User: A lone tryptophan lines the site I'm studying on YbbA, an uncharacterized Bacillus subtilis protein.

Target: MKGSLSEHKAGNRRFTLYLPPSYSTDSGGFPAVYVQDGSSLFQNQIELLESAFQQQRLPELVLIGIEPENRLDEYTPWPAASLSDRFTDFGGMGYHYLSDITNQFIPLIEENWNVTREPQSRGMIGASLGGLISMFAILKYPSMFGKIGSISGSYWYENAAETIHISSLKPGTARVFMSIGSEEGREKQSIQRHMLKKTKQVHQSLKEKGFTEDQLCLSIEKGAVHHHKYFCKQFINALEWLYGKNRSTL

Starting minibinder: MNIEIIRVKLFNDGGAEPLGDVEVYVLYTLDGELKFSAIDATELEGITLDNLPDKDKQRAASQKYLEAQ

Computed backbone of the complex, before any changes:
């Protein structure tokens, strides 16, 4: 690894910071990508990511892996009954979480690290419930995040797809990458069985709002299930679609 | 080989689905280097659906798993 990984804490918020190889030698700001579930989507893929930087498939990025304090509370936009009595109900503290990230955490990052501050460069990416709450970031804060990655997003969540459908979200608010495995939800008995259908519904809703192919992507990965290894693959695909520059024509 | 676990977390969406649908996310150091593993809960000795939310059990089982790798 030519860049660096380090663990940090700001108040009660833990995060993993990745700084790219040129960070200490380049005075320009780097695009910042805020990633749900800590470093889980990128920590085992740094060599692959740095290869993409070297090959100019991606600009160098600062990655901020945000650790949730309580995932079932912070990654859900409103309260709902749990799907299992082994776990507490979904707390629905997602808008409080997004407010804390937007009004406290992001300003702290931007004051302490050399990152760009334009909304068009600021990304938010997550998987599963992290993909759900990342989509709701642009509903709540439409001027903060110009790039959204929703990997295997939990659009089965009660009323989530419907809320996005009726929302006033405008095309051009953000570029949105969505992915889902073709086999996700098949084995579930709960409302989670609908996650492929609900993901397609959300994609269709954004198209109906006027999002163009340049602003919206849905990638359906054939044979993929709801599993970390597929989230990691789609994280790289999300970054390349959201932040990728010119392709070489040679 | 020195493994120190920084934190463990269940990766789940609040489902009661089979144990095989749950992963434990483990952030740790191996000989001072920062590492991450997503471990299928079925690979963790002593983890069951009944004790799945117990972080002390997640940590202990994850430690044993990582040391065996």
């Amino acid at each position: 690894m030519k860049g660096s990984l380090s663990e940090h804490k700001a108040g009660n918020r833990r995060f993993t910071l990745y700084l790219p190889p040129s960070y200490s030698t380049d005075s320009g700001g780097f695009p910042a990508v805020y990633v749900q579930d800590g470093s889980s989507l990128f920590q085992n893929q740094i060599e692959l990511l740095e290869s993409a930087f070297q090959q100019q498939r991606l600009p160098e990025l600062v990655l901020i892996g945000i650790e949730p304090e309580n995932r079932l509370d912070e990654y859900t936009p409103w309260p709902a009954a749990s799907l299992s009595d082994r776990f507490t109900d979904f707390g629905g503290m997602g808008y409080h979480y997004l407010s804390d990230i937007t009004n406290q955490f992001i300003p702290l990052i931007e004051e302490n690290w050399n990152v760009t501050r334009e909304p068009q460069s600021r990304g938010m990416i997550g998987a599963s419930l992290g993909g759900l709450i990342s989509m709701f970031a642009i509903l709540k804060y439409p001027s903060m995040f110009g790039k959204i990655g929703s990997i295997s997003g939990s659009y089965w969540y009660e009323n989530a797809a419907e809320t996005i459908h009726i929302s006033s979200l405008k095309p051009g608010t953000a570029r949105v990458f969505m992915s889902i495995g073709s086999e996700e939800g098949r084995e579930k008995q709960s409302i989670q069985r609908h996650m492929l259908k609900k993901t397609k519904q959300v994609h269709q809703s954004l198209k109906e709002k006027g999002f163009t192919e340049d602003q919206l992507c849905l990638s359906i990965e054939k044979g993929a299930v709801h599993h970390h290894k597929y989230f990691c693959k789609q994280f790289i695909n999300a970054l390349e679609w959201l932040y990728g520059k010119n392709r070489s024509t040679l | 080989m020195n493994i120190e676990i920084i934190r463990v977390k269940l990766f789940n969406d609040g489902g009661a689905e089979p144990l095989g649908d749950v992963e434990v996310y483990v952030l740790y150091t191996l000989d001072g280097e920062l590492k991450f593993s997503a471990i299928d809960a079925t690979e963790l000795e002593g983890i069951t659906l009944d004790n799945l939310p117990d972080k002390d059990k997640q940590r202990a089982a994850s430690q044993k798993y990582l040391e065996a790798q």

How do they meet?

Expert: Every structure and outcome here comes from prediction rather than measurement. A binder loop places F11 against target F231 and D13 against that tryptophan, W156, while three strands cover target E67, Q43 and H228.

User: Take G15S+L27F+P53M. In the binder's loops, G15 grazes target Q192 and P53 rests on target F87; strand residue L27 meets target E7. Tighter, looser or the same?

Expert: Predicted to be about the same, so the start remains the working design. M53 keeps the F87 contact, while S15 and F27 only brush the target.

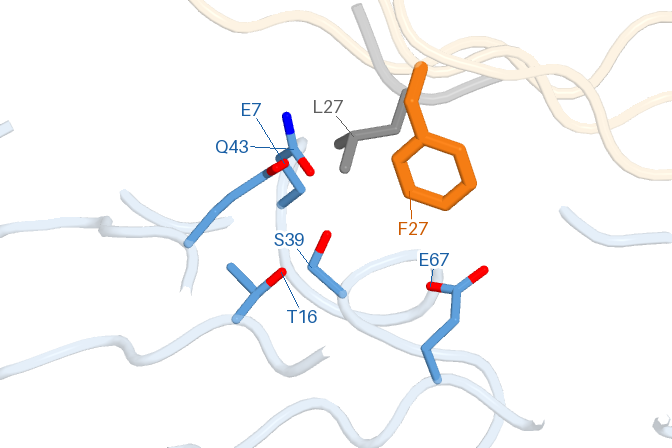
L27F near target E7, S39 and E67, with the old side chain gray, the new orange and target residues blue. The close-ups each come from a single predicted structure, whose polar contacts are dashed; a bond that most other predictions lack is treated as absent in the text.

User: Gain, loss or no change from K9R+E23D+F36T? On the strands, K9 pairs with target D37 and E67, E23 hydrogen-bonds target H227 and H228, and F36 covers target S40, Q43 and H228.

Expert: A predicted loss. R9 keeps both salt bridges, but the shorter D23 and T36 largely let go of the histidines, which may explain it.

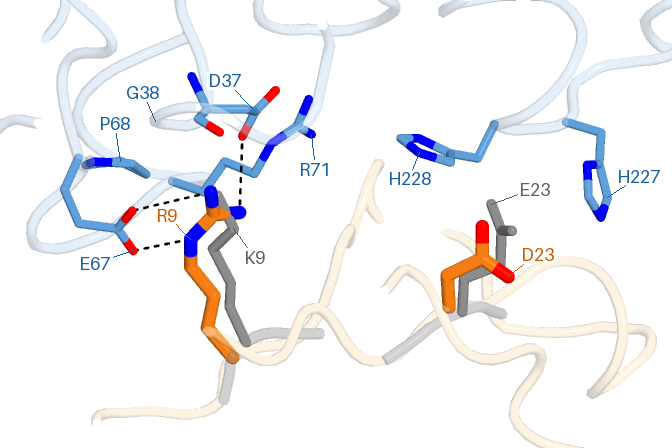
K9R and E23D near target D37, E67, H227 and H228.

User: Would R7K+L10F+G14W+D21W hold more firmly? Strand residues R7 and L10 touch target E7, R14, E67 and F87; in the loop, G14 skims target L72 and D21 pairs with target K188.

Expert: No, far less firmly in the prediction. No reliable pose emerges, so crowding by the tryptophans is only a guess.

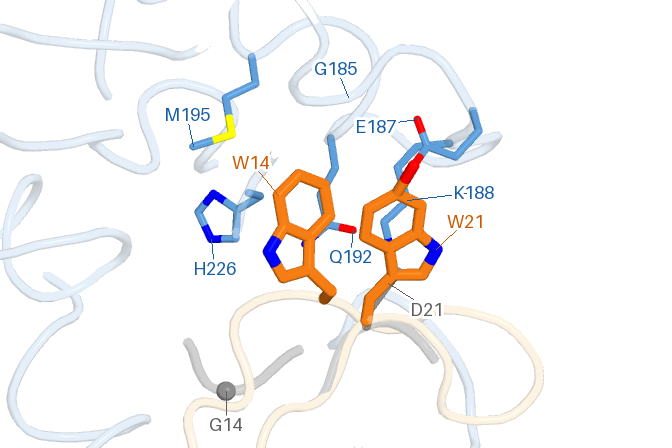
G14W and D21W near target E187 and K188, with the old binder overlaid on the new pose.

User: What is expected of E23H+L27R+D40T+L49E? Strand residues E23 and D40 hydrogen-bond target H227, L27 meets target E7, and loop residue L49 lies against target R86.

Expert: Likely impaired binding. R27 and E49 form salt bridges with E7 and R86, and H23 still holds H227. Losing hydrogen bonds from D40 and the L49 backbone may outweigh that.

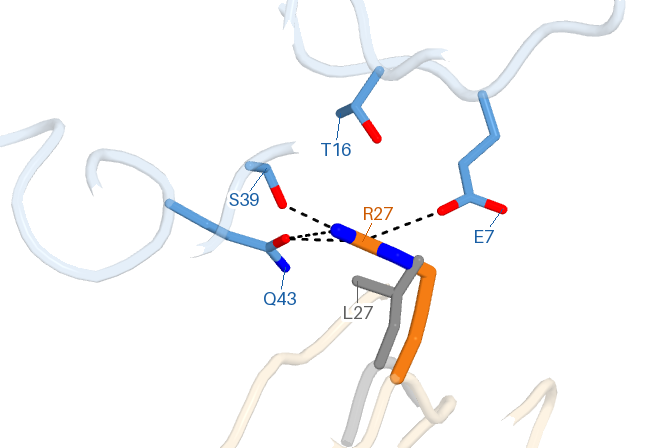
L27R near target E7, S39 and Q43.

User: Should I expect a boost from G15N+A16D+Y25Q+L49E? Loop residues G15 and A16 graze target L83, strand residue Y25 covers target S40 and H228, and L49 meets target R86.

Expert: No, the prediction is a probable decline. N15, D16 and E49 add polar contacts, but Q25 scarcely reaches H228, suggesting the ring's packing matters more.

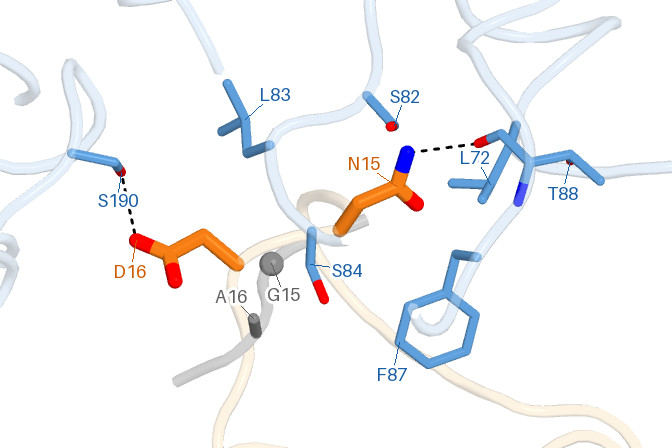
G15N and A16D near target L83, S84 and S190.

User: Which way does R7T+A16D+L27F push binding? R7 pairs with target E7 and E67, A16 skims target L83, and L27 touches E7.

Expert: Downward, as modelled. T7 loses the salt bridges, D16 bonds to the target backbone at Q189 and S190, and F27 meets target S39. Binder N12 and D13 lose backbone hydrogen bonds, so the loop may sit less well.

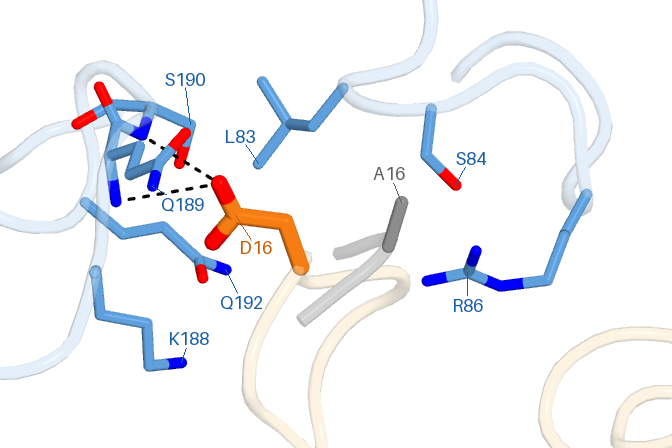
A16D near target Q189 and S190.

User: Your verdict on R7T+P53M+S62A? R7 pairs with those glutamates but lies beside target R14, P53 meets target F87, and helix residue S62 has no lasting contact.

Expert: Tighter by prediction, and this becomes the working design. T7 only grazes R14, M53 keeps F87, and binder I6 settles against target E7. Relieving repulsion between the arginines may help, though the previous variant also had R7T, so context evidently matters.

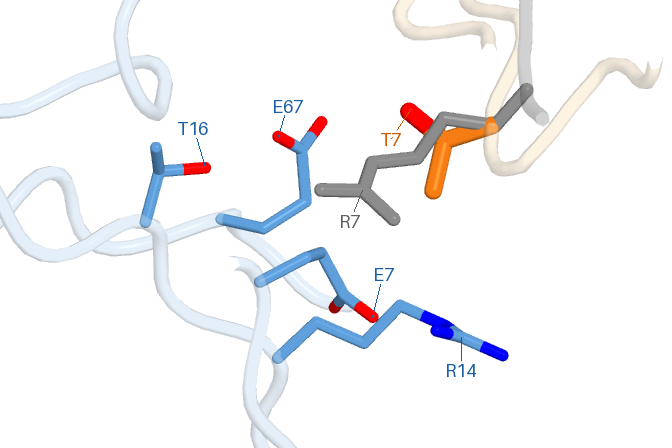
R7T near target E7, R14 and E67.

User: Gain, loss or no change from T7S+A16D+Y25F? T7 skims target E67, A16 now rests on target F87, and Y25 hydrogen-bonds target H228.

Expert: Essentially no predicted change. S7 bonds to E67, and D16 to the target backbone. F25 still covers target S40 and H228, suggesting the hydroxyl is dispensable.

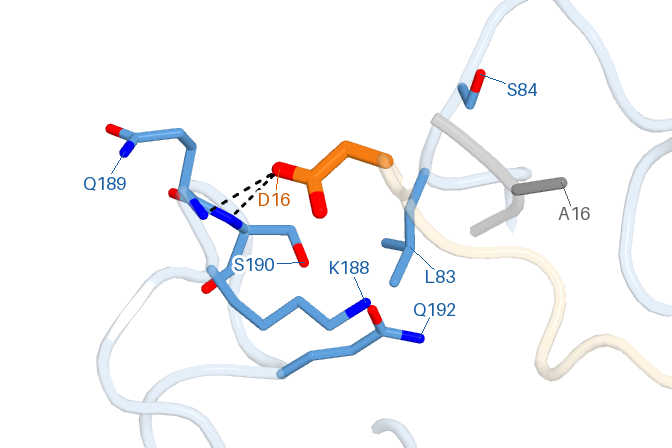
A16D near target Q189 and S190, with the old binder overlaid on the new pose.

User: Would K9L+G15V+L34Y grip more firmly? K9 pairs with target E67, G15 grazes target L83, and strand residue L34 lies along target L5, S6 and E7.

Expert: No, the computed grip is far weaker. V15 adds packing, but L9 puts a nonpolar group beside target D37 and R71, and Y34 keeps only E7, losing a backbone bond to target Q43. Either could be costly.

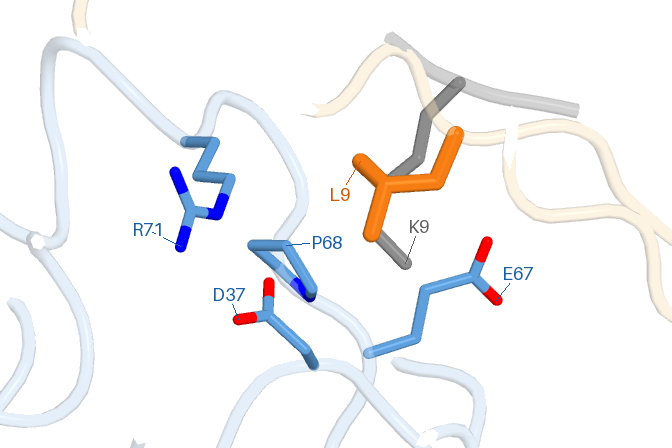
K9L near target D37, E67, P68 and R71.

User: What is the outlook for N12Y+G14V+Y25L+L27R? Loop residue N12 bonds through its backbone to target R71, G14 skims target L72, Y25 holds target H228, and L27 brushes target E7.

Expert: Binding is expected to be greatly impaired. R27 pairs with E7, but Y12 and L25 lose hydrogen bonds. V14 presses on target L72 and W156 and the pose shifts, suggesting little room beyond glycine.

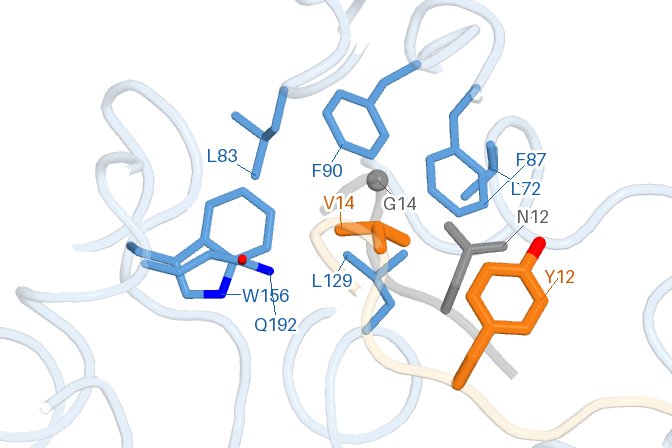
G14V and N12Y near target L72, F87 and W156.

User: Should D13S+A38Q+D40Q boost binding? D13 hydrogen-bonds target S128 beside W156; on the third strand, A38 touches target H228 and D40 bonds to target H227.

Expert: No, expect a steep decline. Without a trustworthy pose the cause is uncertain, but losing the aspartates may remove polar anchors.

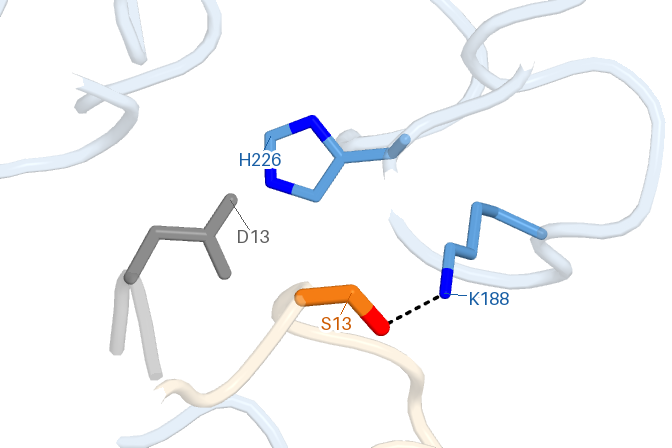
D13S near target K188 and H226, with the old binder overlaid on the new pose.

User: Where does K9Q+E33K+Q58L move binding? K9 touches target D37, E67 and P68; strand residue E33 and helix residue Q58 lack stable contacts.

Expert: Slightly upward in the prediction, giving a new working design. Q9 hydrogen-bonds E67 and the P68 backbone, so neutral polarity seems sufficient. K33 and L58 make no regular contact, leaving their contribution unexplained.

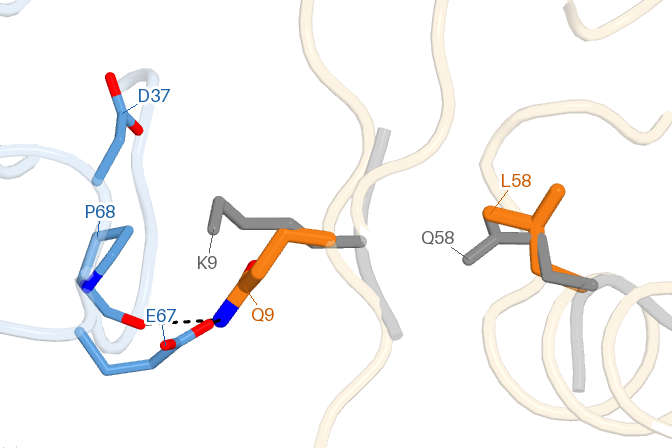
K9Q and Q58L, shown with target D37, E67 and P68.

User: Tighter, looser or the same with G15S+A16D+P18K+L27F? G15, A16 and L27 graze target Q192, F87 and S39 respectively; loop residue P18 has no regular partner.

Expert: About the same, as computed. S15 bonds to Q192, D16 and K18 pair with target R86 and E187, and F27 meets S39. These added contacts don't explain the flat result.

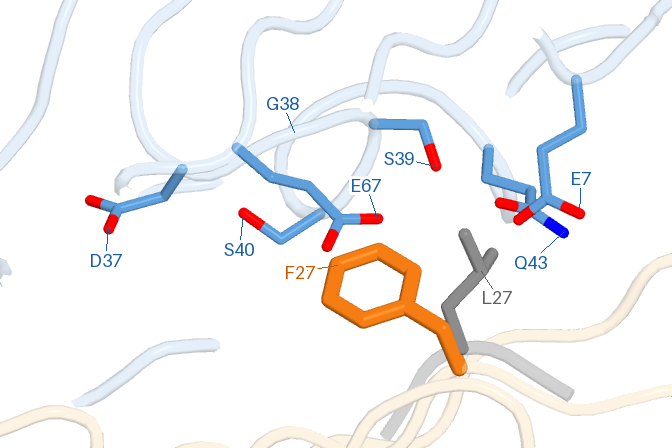
L27F near target S39 and E67.

User: Gain or loss, if any, from G15S+P18K+L27F+K57A? The first three start as before, and helix residue K57 has no stable contact.

Expert: A slight predicted gain, and it becomes the working design. S15 touches target L83, K18 pairs with target E187, and F27 covers target G38, S39 and E67. Keeping A16 or adding A57 could account for the difference from the previous variant.

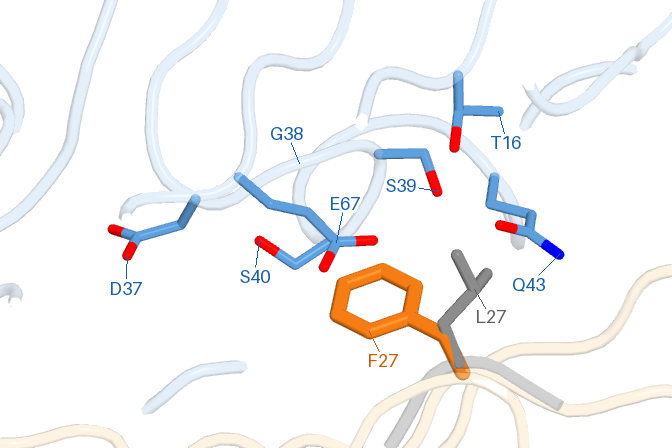
L27F near target G38, S39 and E67.

User: Would D13T+E23Q+K35Q+F36T hold on better? D13 now bonds to target Q192, E23 to target H227 and H228, and strand residue K35's backbone to target Q43; F36 covers target S40 and H228.

Expert: No, the modelled hold is far weaker. T13 touches target F87 instead, Q23 and Q35 lose their bonds, and T36 trades aromatic packing for a bond to Q43. Several anchors seem to fail together.

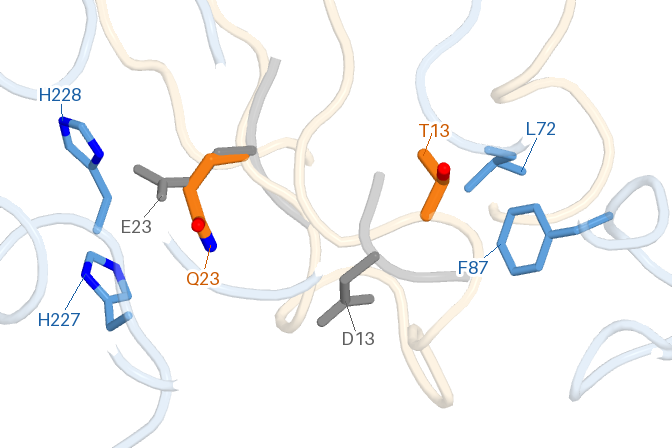
D13T and E23Q near target F87, H227 and H228, with the old binder overlaid on the new pose.

User: How should A16D+V22S+F27K fare? A16 rests on target F87, loop residue V22 lacks a partner, and F27 covers target G38, S39 and E67.

Expert: Expect binding comparable to the working design. D16 pairs with target R86, and K27 with target E7 and E67. The cost of stripping water from these charges may cancel the benefit.

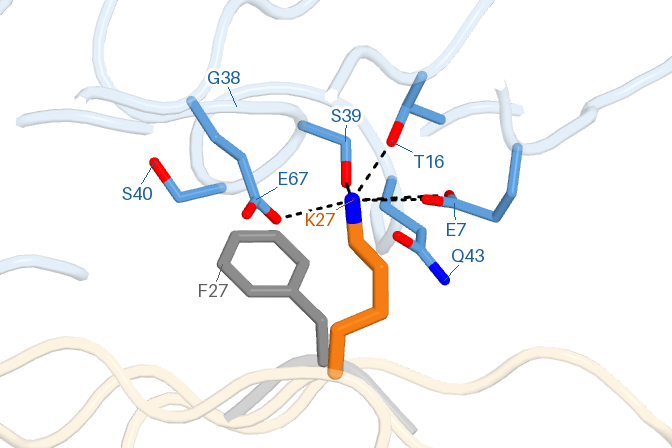
F27K near target E7, S39 and E67.

User: Should I expect a boost from A16D+V22S+F27K+A68S? It also changes helix residue A68, which has no lasting contact.

Expert: No, expect little change. The same salt bridges form, and S68 finds no partner, so it appears neutral.

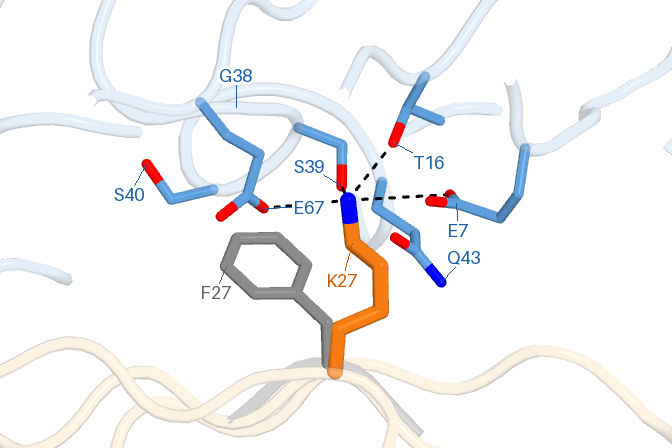
F27K near target E7, T16 and E67.

User: Which way does A16D+K18N+Y25T+F27H push binding? These binder residues touch target F87, E187, H228 and S39 respectively.

Expert: Downward, by prediction. D16 pairs with target R86 and H27 bonds to S39, but N18 loses its salt bridge and T25 no longer reaches H228, plausibly the larger effects.

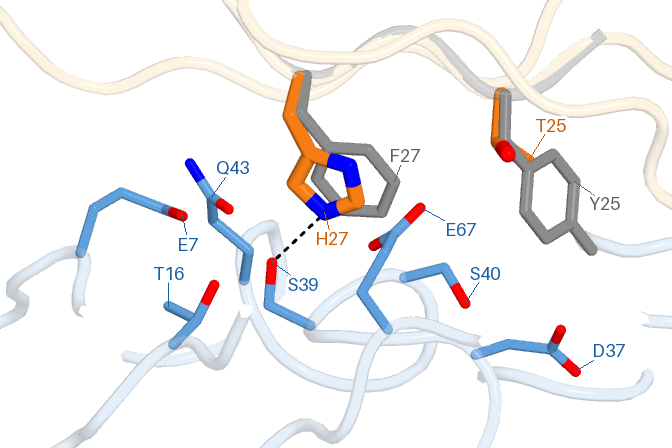
F27H and Y25T near target S39, S40 and E67.

User: Which design comes out best?

Expert: The one carrying R7T+K9Q+G15S+P18K+L27F+E33K+P53M+K57A+Q58L+S62A, with a confidently modelled interface and far better predicted binding than the start.

Final sequence: MNIEIITVQLFNDGSAEKLGDVEVYVFYTLDGKLKFSAIDATELEGITLDNLMDKDALRAAAQKYLEAQ

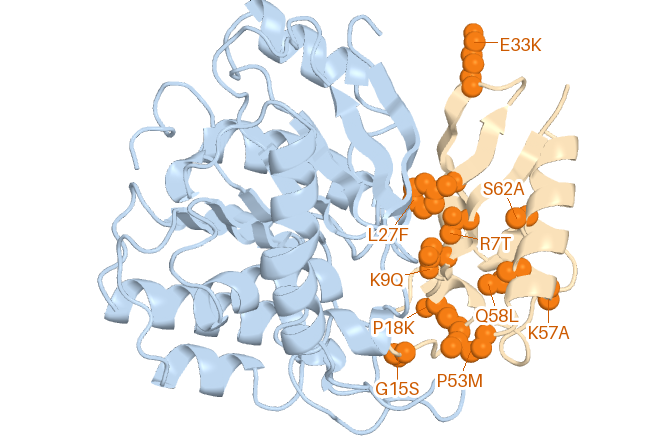
The final complex, with the target pale blue, the binder pale orange and mutated side chains as orange spheres.

User: What does this target want from a binder?

Expert: The predictions favor keeping the binder's loop of F11, N12, D13 and a tiny G14 beside target R71 and Q192. Around target H227 and H228, they favor glutamate at binder position 23 and aromatic rings at 25 and 36, while the backbone of binder L34 through F36 bonds to target Q43 and N44.

The best design also has threonine at 7 and glutamine at 9 near target E67, lysine at 18 facing target E187, and phenylalanine at 27. Because mutations come in groups, these individual preferences remain inferences. The predictions argue against bulk at 14, leucine at 9 together with tyrosine at 34, shrinking 13, 23, 25 or 36, and counting on extra salt bridges to replace those anchors.